# Side-chain substitutions in a minibinder against a PRC-barrel protein

The target was a bacterial protein containing a PRC-barrel domain. The site combined hydrophobic strand residues with neighbouring loops that offered exposed backbone and acidic side chains. A 76-residue minibinder faced it with its second and third helices.

Target sequence: MIASREHNGKSLISIIDGKDLGEIKGLYLDLDMRHVAGVFTGTEGLINRKALAVSRSDVNVMGIDAWLVSGSDVIHPLEEIPESSLFIPVSDLHGREIQTEGGTKLCVVDDVLIDNDGHVLGFALGKVFAQGPLAERKAIARDAITDLGSREKPMTANLSQAESLSIQTI

Starting binder: NAVRELMERFQRAEDDEFSPLLVEAAQLLEDVRERLREVGPDSPEARRLREQQYYLSDFFKLIRKRMREAQAAAEQ

Computed backbone of the complex, before any changes:
């Protein structure tokens, strides 16, 4: 289990020819924030900058030193990846507040915690307003989240689950 | 052991056999890194795992180099 930002800067290596295709610059999640859905690798163009991405379906190994991808031409403009309209950039989650179901501020997301197979285990927290288990471990399990919110709305967590569910070994 | 077996397969490998070797080397390296997180940093096991990590990292680079050489030859 590691924070998603720890993958930034890792090379994308083609398993077909060993070619270094570029670097991870961020990750995308699926709409439910349960799995890594893709990899952000940079932008192209000068005026109308387009995001370049690799679909999760082309990732074979999410390695500590490098990620292995299925071929040498897996990087595409994001809009050319059919499922990409459902992608959530991890960068959109930084600073998102989490509240209780009663609307009380609970904590703030800093990063996403991911296992070696691309499962979202939960969120690393930058600030915790409440005393107790969340303030001590600075993490909240994905299963404690009952509403994912949006860029303009906080996430909602079940408080009992947020305190009692641990982020176990990956 | 799995590292030695992988290296022996590499010694005998033809150009079309490097791709699965690259993937296996990467997976073994991940297993070693995972185990290193679990053990004490000053333990004898941690020392052995760091040695394995060093050899696997070097081996991963060697497989990549051979794949790049084979690809370059095919493009000539």
């Amino acid at each position: 289990m590691i924070a998603s930002r720890e993958h930034n800067g890792k090379s994308l290596i083609s398993i077909i020819d060993g070619k270094d295709l570029g670097e991870i610059k961020g990750l995308y999640l699926d709409l439910d924030m349960r799995h890594v859905a893709g990899v952000f690798t940079g932008t192209e163009g000068l005026i109308n900058r387009k995001a370049l991405a690799v679909s999760r379906s082309d990732v074979n190994v999410m390695g500590i030193d490098a990620w292995l991808v299925s071929g040498s031409d897996v990087i595409h403009p994001l809009e050319e990846i059919p499922e990409s309209s459902l992608f959530i950039p991890v960068s959109d989650l930084h600073g998102r507040e989490i509240q209780t179901e009663g609307g009380t501020k609970l904590c703030v997301v800093d990063d996403v915690l991911i296992d070696n197979d691309g499962h979202v285990l939960g969120f690393a927290l930058g600030k915790v307003f409440a005393q107790g288990p969340l303030a001590e471990r600075k993490a909240i399990a994905r299963d404690a989240i009952t509403d994912l919110g949006s860029r303009e709305k906080p996430m909602t967590a079940n408080l009992s689950q947020a305190e009692s569910l641990s982020i176990q070994t990956i | 052991n799995a590292v030695r077996e992988l290296m022996e397969r590499f010694q005998r490998a033809e150009d079309d056999e490097f791709s699965p070797l690259l993937v296996e080397a990467a997976q073994l390296l991940e297993d070693v890194r995972e185990r290193l997180r679990e053990v004490g940093p000053d333990s004898p096991e941690a020392r052995r795992l760091r040695e394995q990590q060093y050899y696997l990292s070097d081996f991963f680079k060697l497989i990549r180099k051979r794949m790049r050489e084979a690809q370059a030859a095919a493009e000539q």

All structures and binding outcomes here were predicted by computer rather than measured. Each mutant carried one substitution in the binder and was compared with the baseline, the best design up to that point.

## S57R

S57R probably left the binder gripping the target more tightly. Ser57, on helix 3, had only grazed the target's Asp65, whereas arginine formed a salt bridge with it. A longer, positively charged side chain appeared to suit this acidic loop, and the mutant became the baseline.

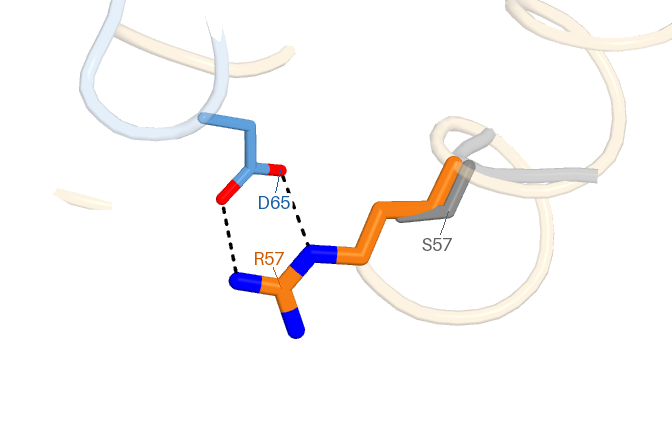
S57R beside the target's Asp65, with the old side chain in gray, the new one in orange and target residues in blue. Throughout, dashed lines are the polar contacts of just the one model drawn; a bond that most other predictions lack is treated as absent in the text.

## R37K

With R37K, the target was predicted to be held about equally tightly. Arg37, on helix 2, had hydrogen-bonded to the backbone of the target's Met1. Lysine kept the charge but hardly reached that residue, suggesting that the bond contributed little. The baseline kept arginine.

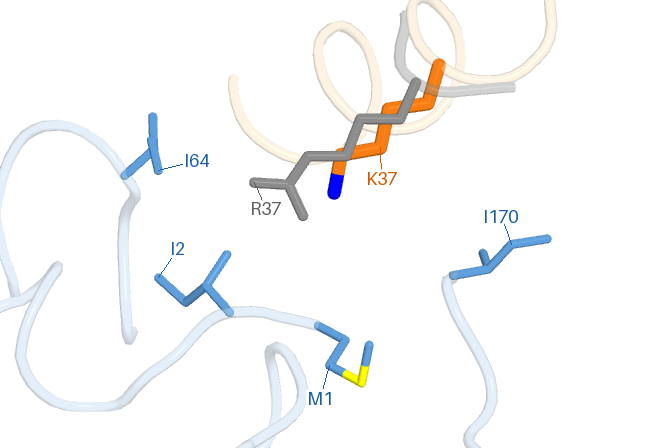
R37K with the target's Met1, Ile2, Ile64 and Ile170.

## R64Q

On this prediction, R64Q made binding stronger. Like arginine, glutamine at this helix 3 position packed against the target's Ile13 and hydrogen-bonded to the backbone of Gly18, but it also rested against Gly18. Binder residues Arg57, Phe60 and Met67 gained packing with the target's Asp65, Ile13 and Ile15, respectively. The shorter, neutral side chain may have let the helix settle more snugly. It was carried forward.

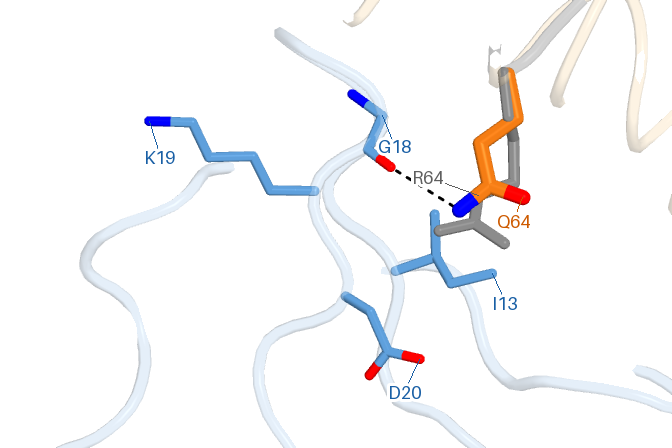
R64Q with the target's Ile13, Gly18, Lys19 and Asp20.

## R68G

R68G probably loosened binding. Arg68 had lain against the target's Gly18 and Lys19, while glycine merely brushed Asp17. The binder's Gln64, Met67 and Gln71 also lost packing along that loop. Removing the side chain likely cost interface area, and glycine's flexibility may have unsettled helix 3. Arg68 stayed.

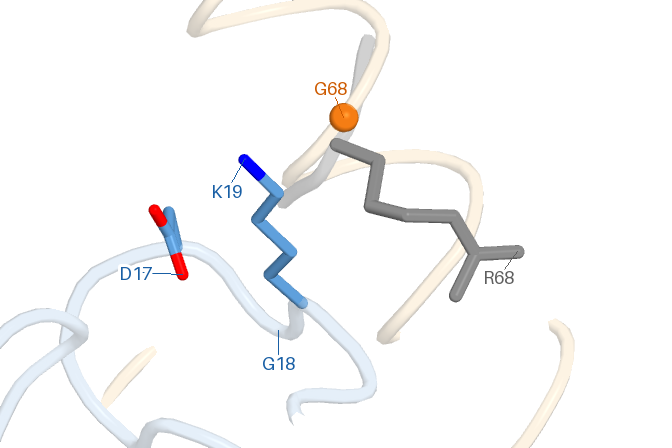
R68G with the target's Asp17, Gly18 and Lys19.

## Q64Y

With Q64Y, the target was expected to be held far more weakly. Glutamine had fitted against the target's Ile13 and Gly18, but the tyrosine mutant yielded no reliable bound arrangement, so its contacts could not be read. One plausible explanation was that a broad, rigid ring could not fit where flexible arginine and glutamine had. The substitution was dropped.

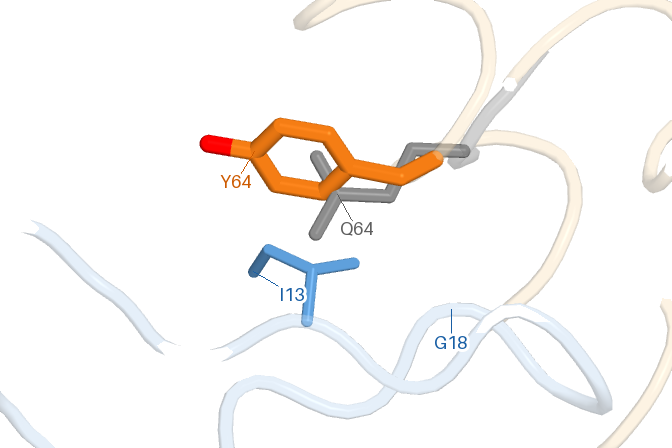
Q64Y with the target's Ile13 and Gly18.

## A26V

The prediction for A26V was weaker binding. Both alanine and valine at this helix 2 position touched the target's Val61 and Leu68. However, the binder's Val23 lost contact with the target's Ile15, and Arg37 lost its bond to the Met1 backbone. Valine's branched bulk may have nudged the helix out of place, so alanine was retained.

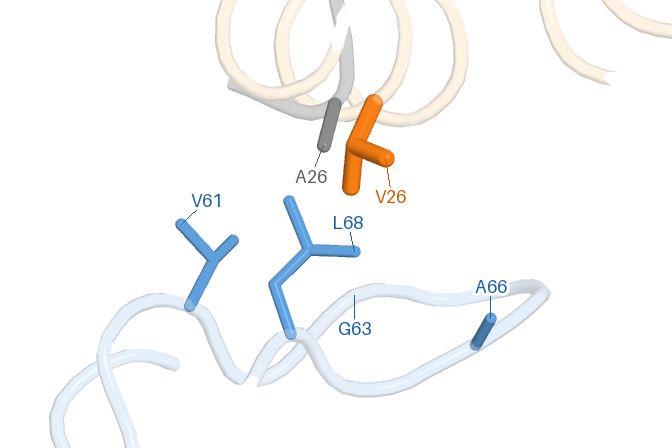
A26V with the target's Val61, Gly63, Ala66 and Leu68.

## E34I

E34I probably left binding about as tight as before. Glu34, on helix 2, had hydrogen-bonded to the target's Asn116, which isoleucine scarcely touched. Bonds from the binder's Glu30 and Arg37 to the target backbone also disappeared. These polar contacts seemed dispensable, but with no gain the baseline stood.

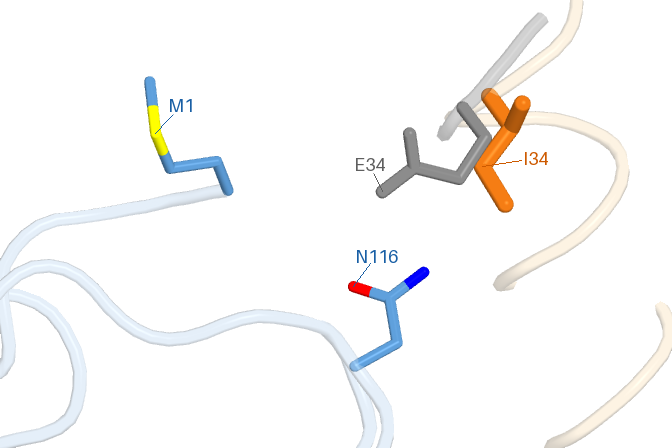
E34I with the target's Met1 and Asn116.

## R33Y

With R33Y, the model had the target held more tightly. In the baseline, Arg33 on helix 2 packed against the target's Ile64 and hydrogen-bonded to Asn116. Tyrosine kept only the Ile64 contact, so the contacts alone did not explain the gain. Removing a positive charge from this spot may have helped. Tyr33 joined the baseline.

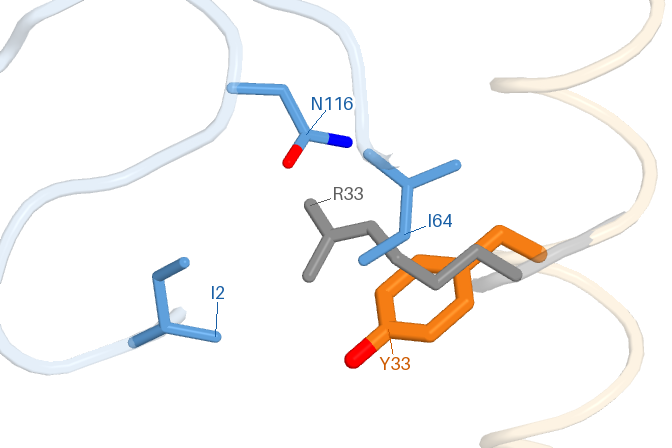
R33Y with the target's Ile2, Ile64 and Asn116.

## E30N

By the prediction, E30N strengthened binding. Glu30, on helix 2, had packed against the target's Gly63 and Ile64 and hydrogen-bonded to the Ile64 backbone. Asparagine bonded to the backbones of both Met62 and Ile64 while touching Gly63 and Asn116. Its short amide can both donate and accept hydrogen bonds, which likely suited this exposed backbone.

The binder's Leu22, Gln27 and Tyr33 also gained contacts with the target's Leu68, Val61 and Ile2, respectively. This mutant became the baseline.

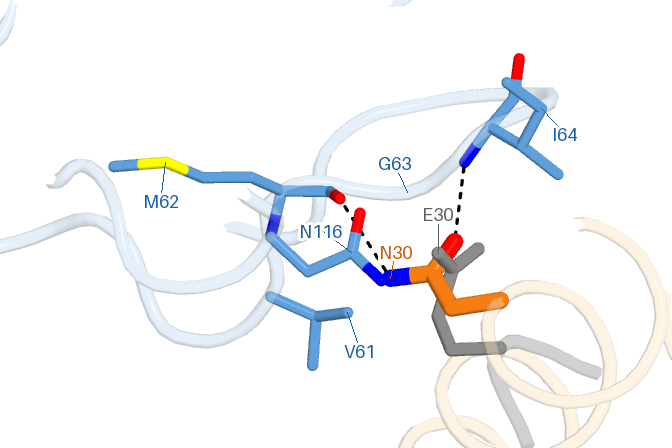
E30N with the target's Val61, Met62, Gly63, Ile64 and Asn116.

## M67I

M67I probably made little difference to affinity. Met67, on helix 3, had touched the target's Ile15, Asp17 and Gly18. Isoleucine kept the Asp17 and Gly18 contacts, while the binder's Ser19 picked up packing against Ile15, perhaps compensating. Either hydrophobic side chain seemed adequate, and methionine remained.

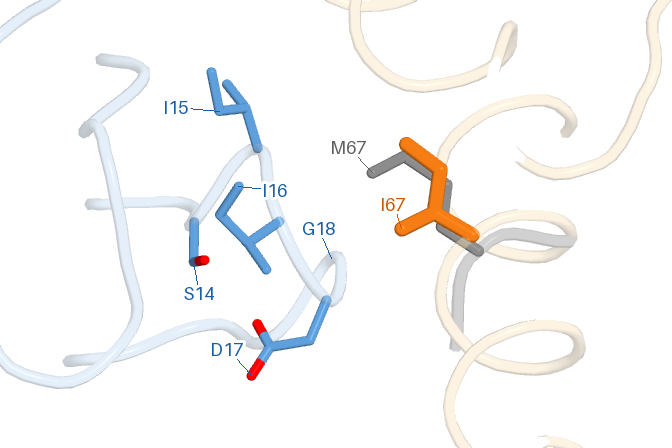
M67I with the target's Ser14, Ile15, Ile16, Asp17 and Gly18.

## L22T

With L22T, a weaker hold on the target was predicted. Leu22, on helix 2, had packed against the target's Leu68, but threonine touched Ile15 instead. The binder's Leu29 and Phe60 gained contacts around the target's Asp65, while Val23 lost Ile15, Phe60 lost Ile13, and Gln64 lost its bond to Gly18. The smaller, more polar residue apparently let the interface shift, and it was not kept.

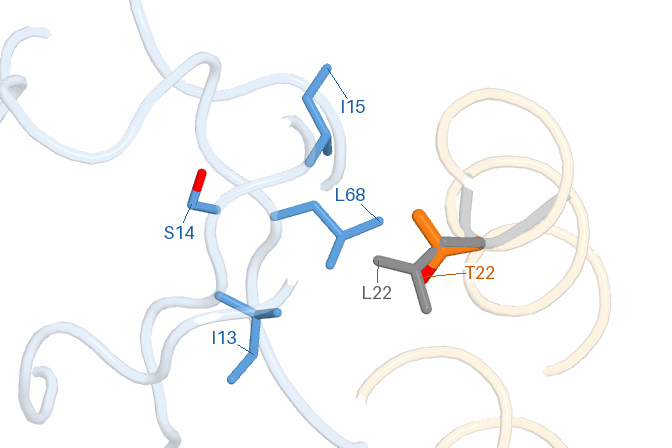
L22T with the target's Ile13, Ser14, Ile15 and Leu68.

## R37Q

On this prediction, R37Q left binding essentially unchanged. Glutamine gave up arginine's bond to the target's Met1 backbone and found no lasting partner. The binder's Tyr33 lost contact with the target's Ile2, while Arg68 gained a backbone-to-backbone hydrogen bond with Asp17. Together with the lysine result, this suggested that position 37 was peripheral. The baseline was unchanged.

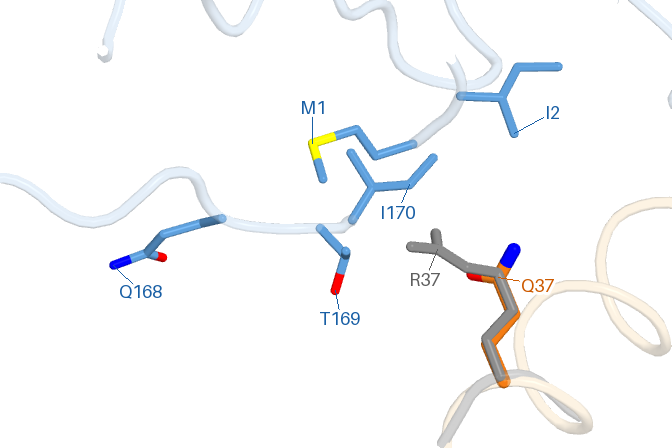
R37Q with the target's Met1, Ile2, Gln168, Thr169 and Ile170.

## Y33W

Y33W probably left the binder holding on just as tightly. Tyrosine had touched the target's Ile2 and Ile64, whereas tryptophan touched only Ile64. The binder's Glu34 lost a bond to the target's Met1 backbone, and Arg68 gained the backbone bond with Asp17. The larger ring offered no apparent advantage, so tyrosine stayed.

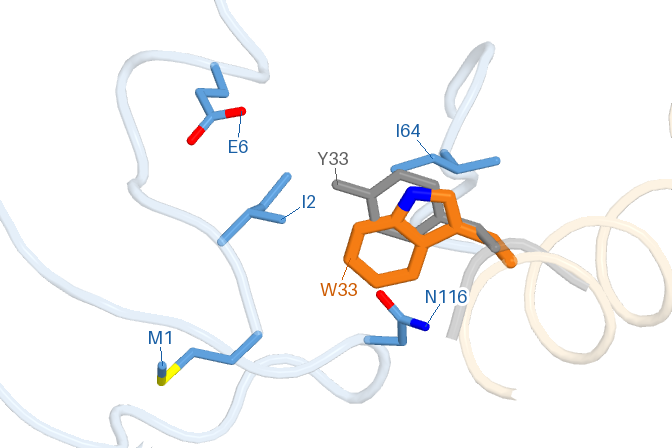
Y33W with the target's Met1, Ile2, Glu6, Ile64 and Asn116.

## Q64I

With Q64I, the computed hold on the target was about the same. Isoleucine preserved packing against the target's Ile13 and Gly18 but could not make glutamine's hydrogen bond. The binder's Phe60 traded the target's Ile13 for Ala66, and Val23 lost Ile15. Given that glutamine had outdone arginine and tyrosine, a moderately sized, uncharged side chain seemed to matter more than the bond. Glutamine was retained.

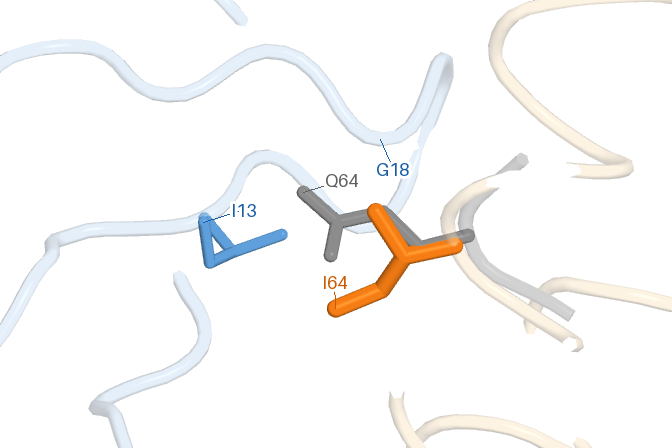
Q64I with the target's Ile13 and Gly18.

## Y33E

The prediction for Y33E was much the same binding strength. Glutamate kept the contact with the target's Ile64 but not Ile2. The binder's Asn30 lost packing with Asn116 and Glu34 lost its Met1 bond, while Arg68 gained the backbone bond with Asp17. An aromatic ring thus seemed unnecessary here, and the earlier gain may have come mostly from removing arginine. Tyr33 stayed in the baseline.

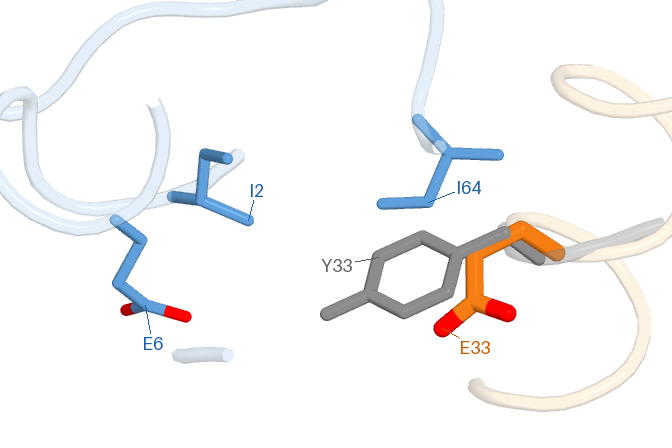
Y33E with the target's Ile2, Glu6 and Ile64.

## The resulting design

The best design was the baseline reached with E30N, which also carried S57R, R64Q and R33Y. It was predicted to bind far better than the starting binder, with a confidently modelled interface.

Final binder: NAVRELMERFQRAEDDEFSPLLVEAAQLLNDVYERLREVGPDSPEARRLREQQYYLRDFFKLIQKRMREAQAAAEQ

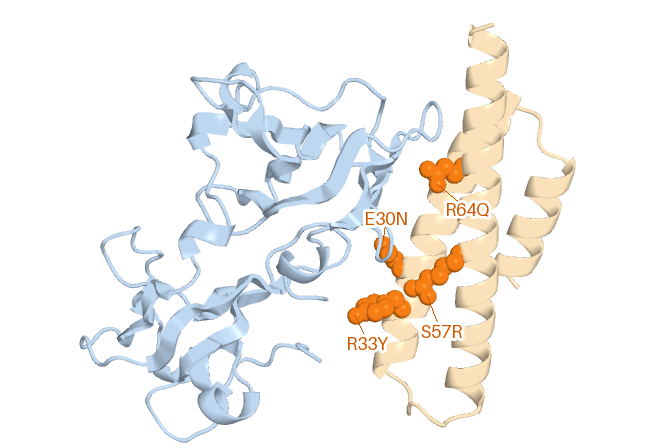
The whole final complex, with the target in pale blue, the binder in pale orange and side chains that differ from the start as orange spheres.

## What this target wants from a binder

On the binder's helix 2, the predictions favored leucine at 22 and a small alanine at 26 against the hydrophobic patch around the target's Leu68. They also favored asparagine at 30, bonding to the target backbone at Met62 and Ile64. Position 33 accepted tyrosine, tryptophan or glutamate against the target's Ile64, while positions 34 and 37 tolerated losing their hydrogen bonds.

On helix 3, they favored arginine at 57, paired with the target's Asp65, and a medium-sized neutral residue at 64 against Ile13 and Gly18. Methionine or isoleucine served at 67, with arginine at 68 covering the same target loop. The binder's Ser19, Val23 and Phe60 also contacted the target but were never varied.

The predictions argued most strongly against tyrosine at binder position 64. They also disfavored threonine at 22, valine at 26, glycine at 68, and the original arginines at 33 and 64.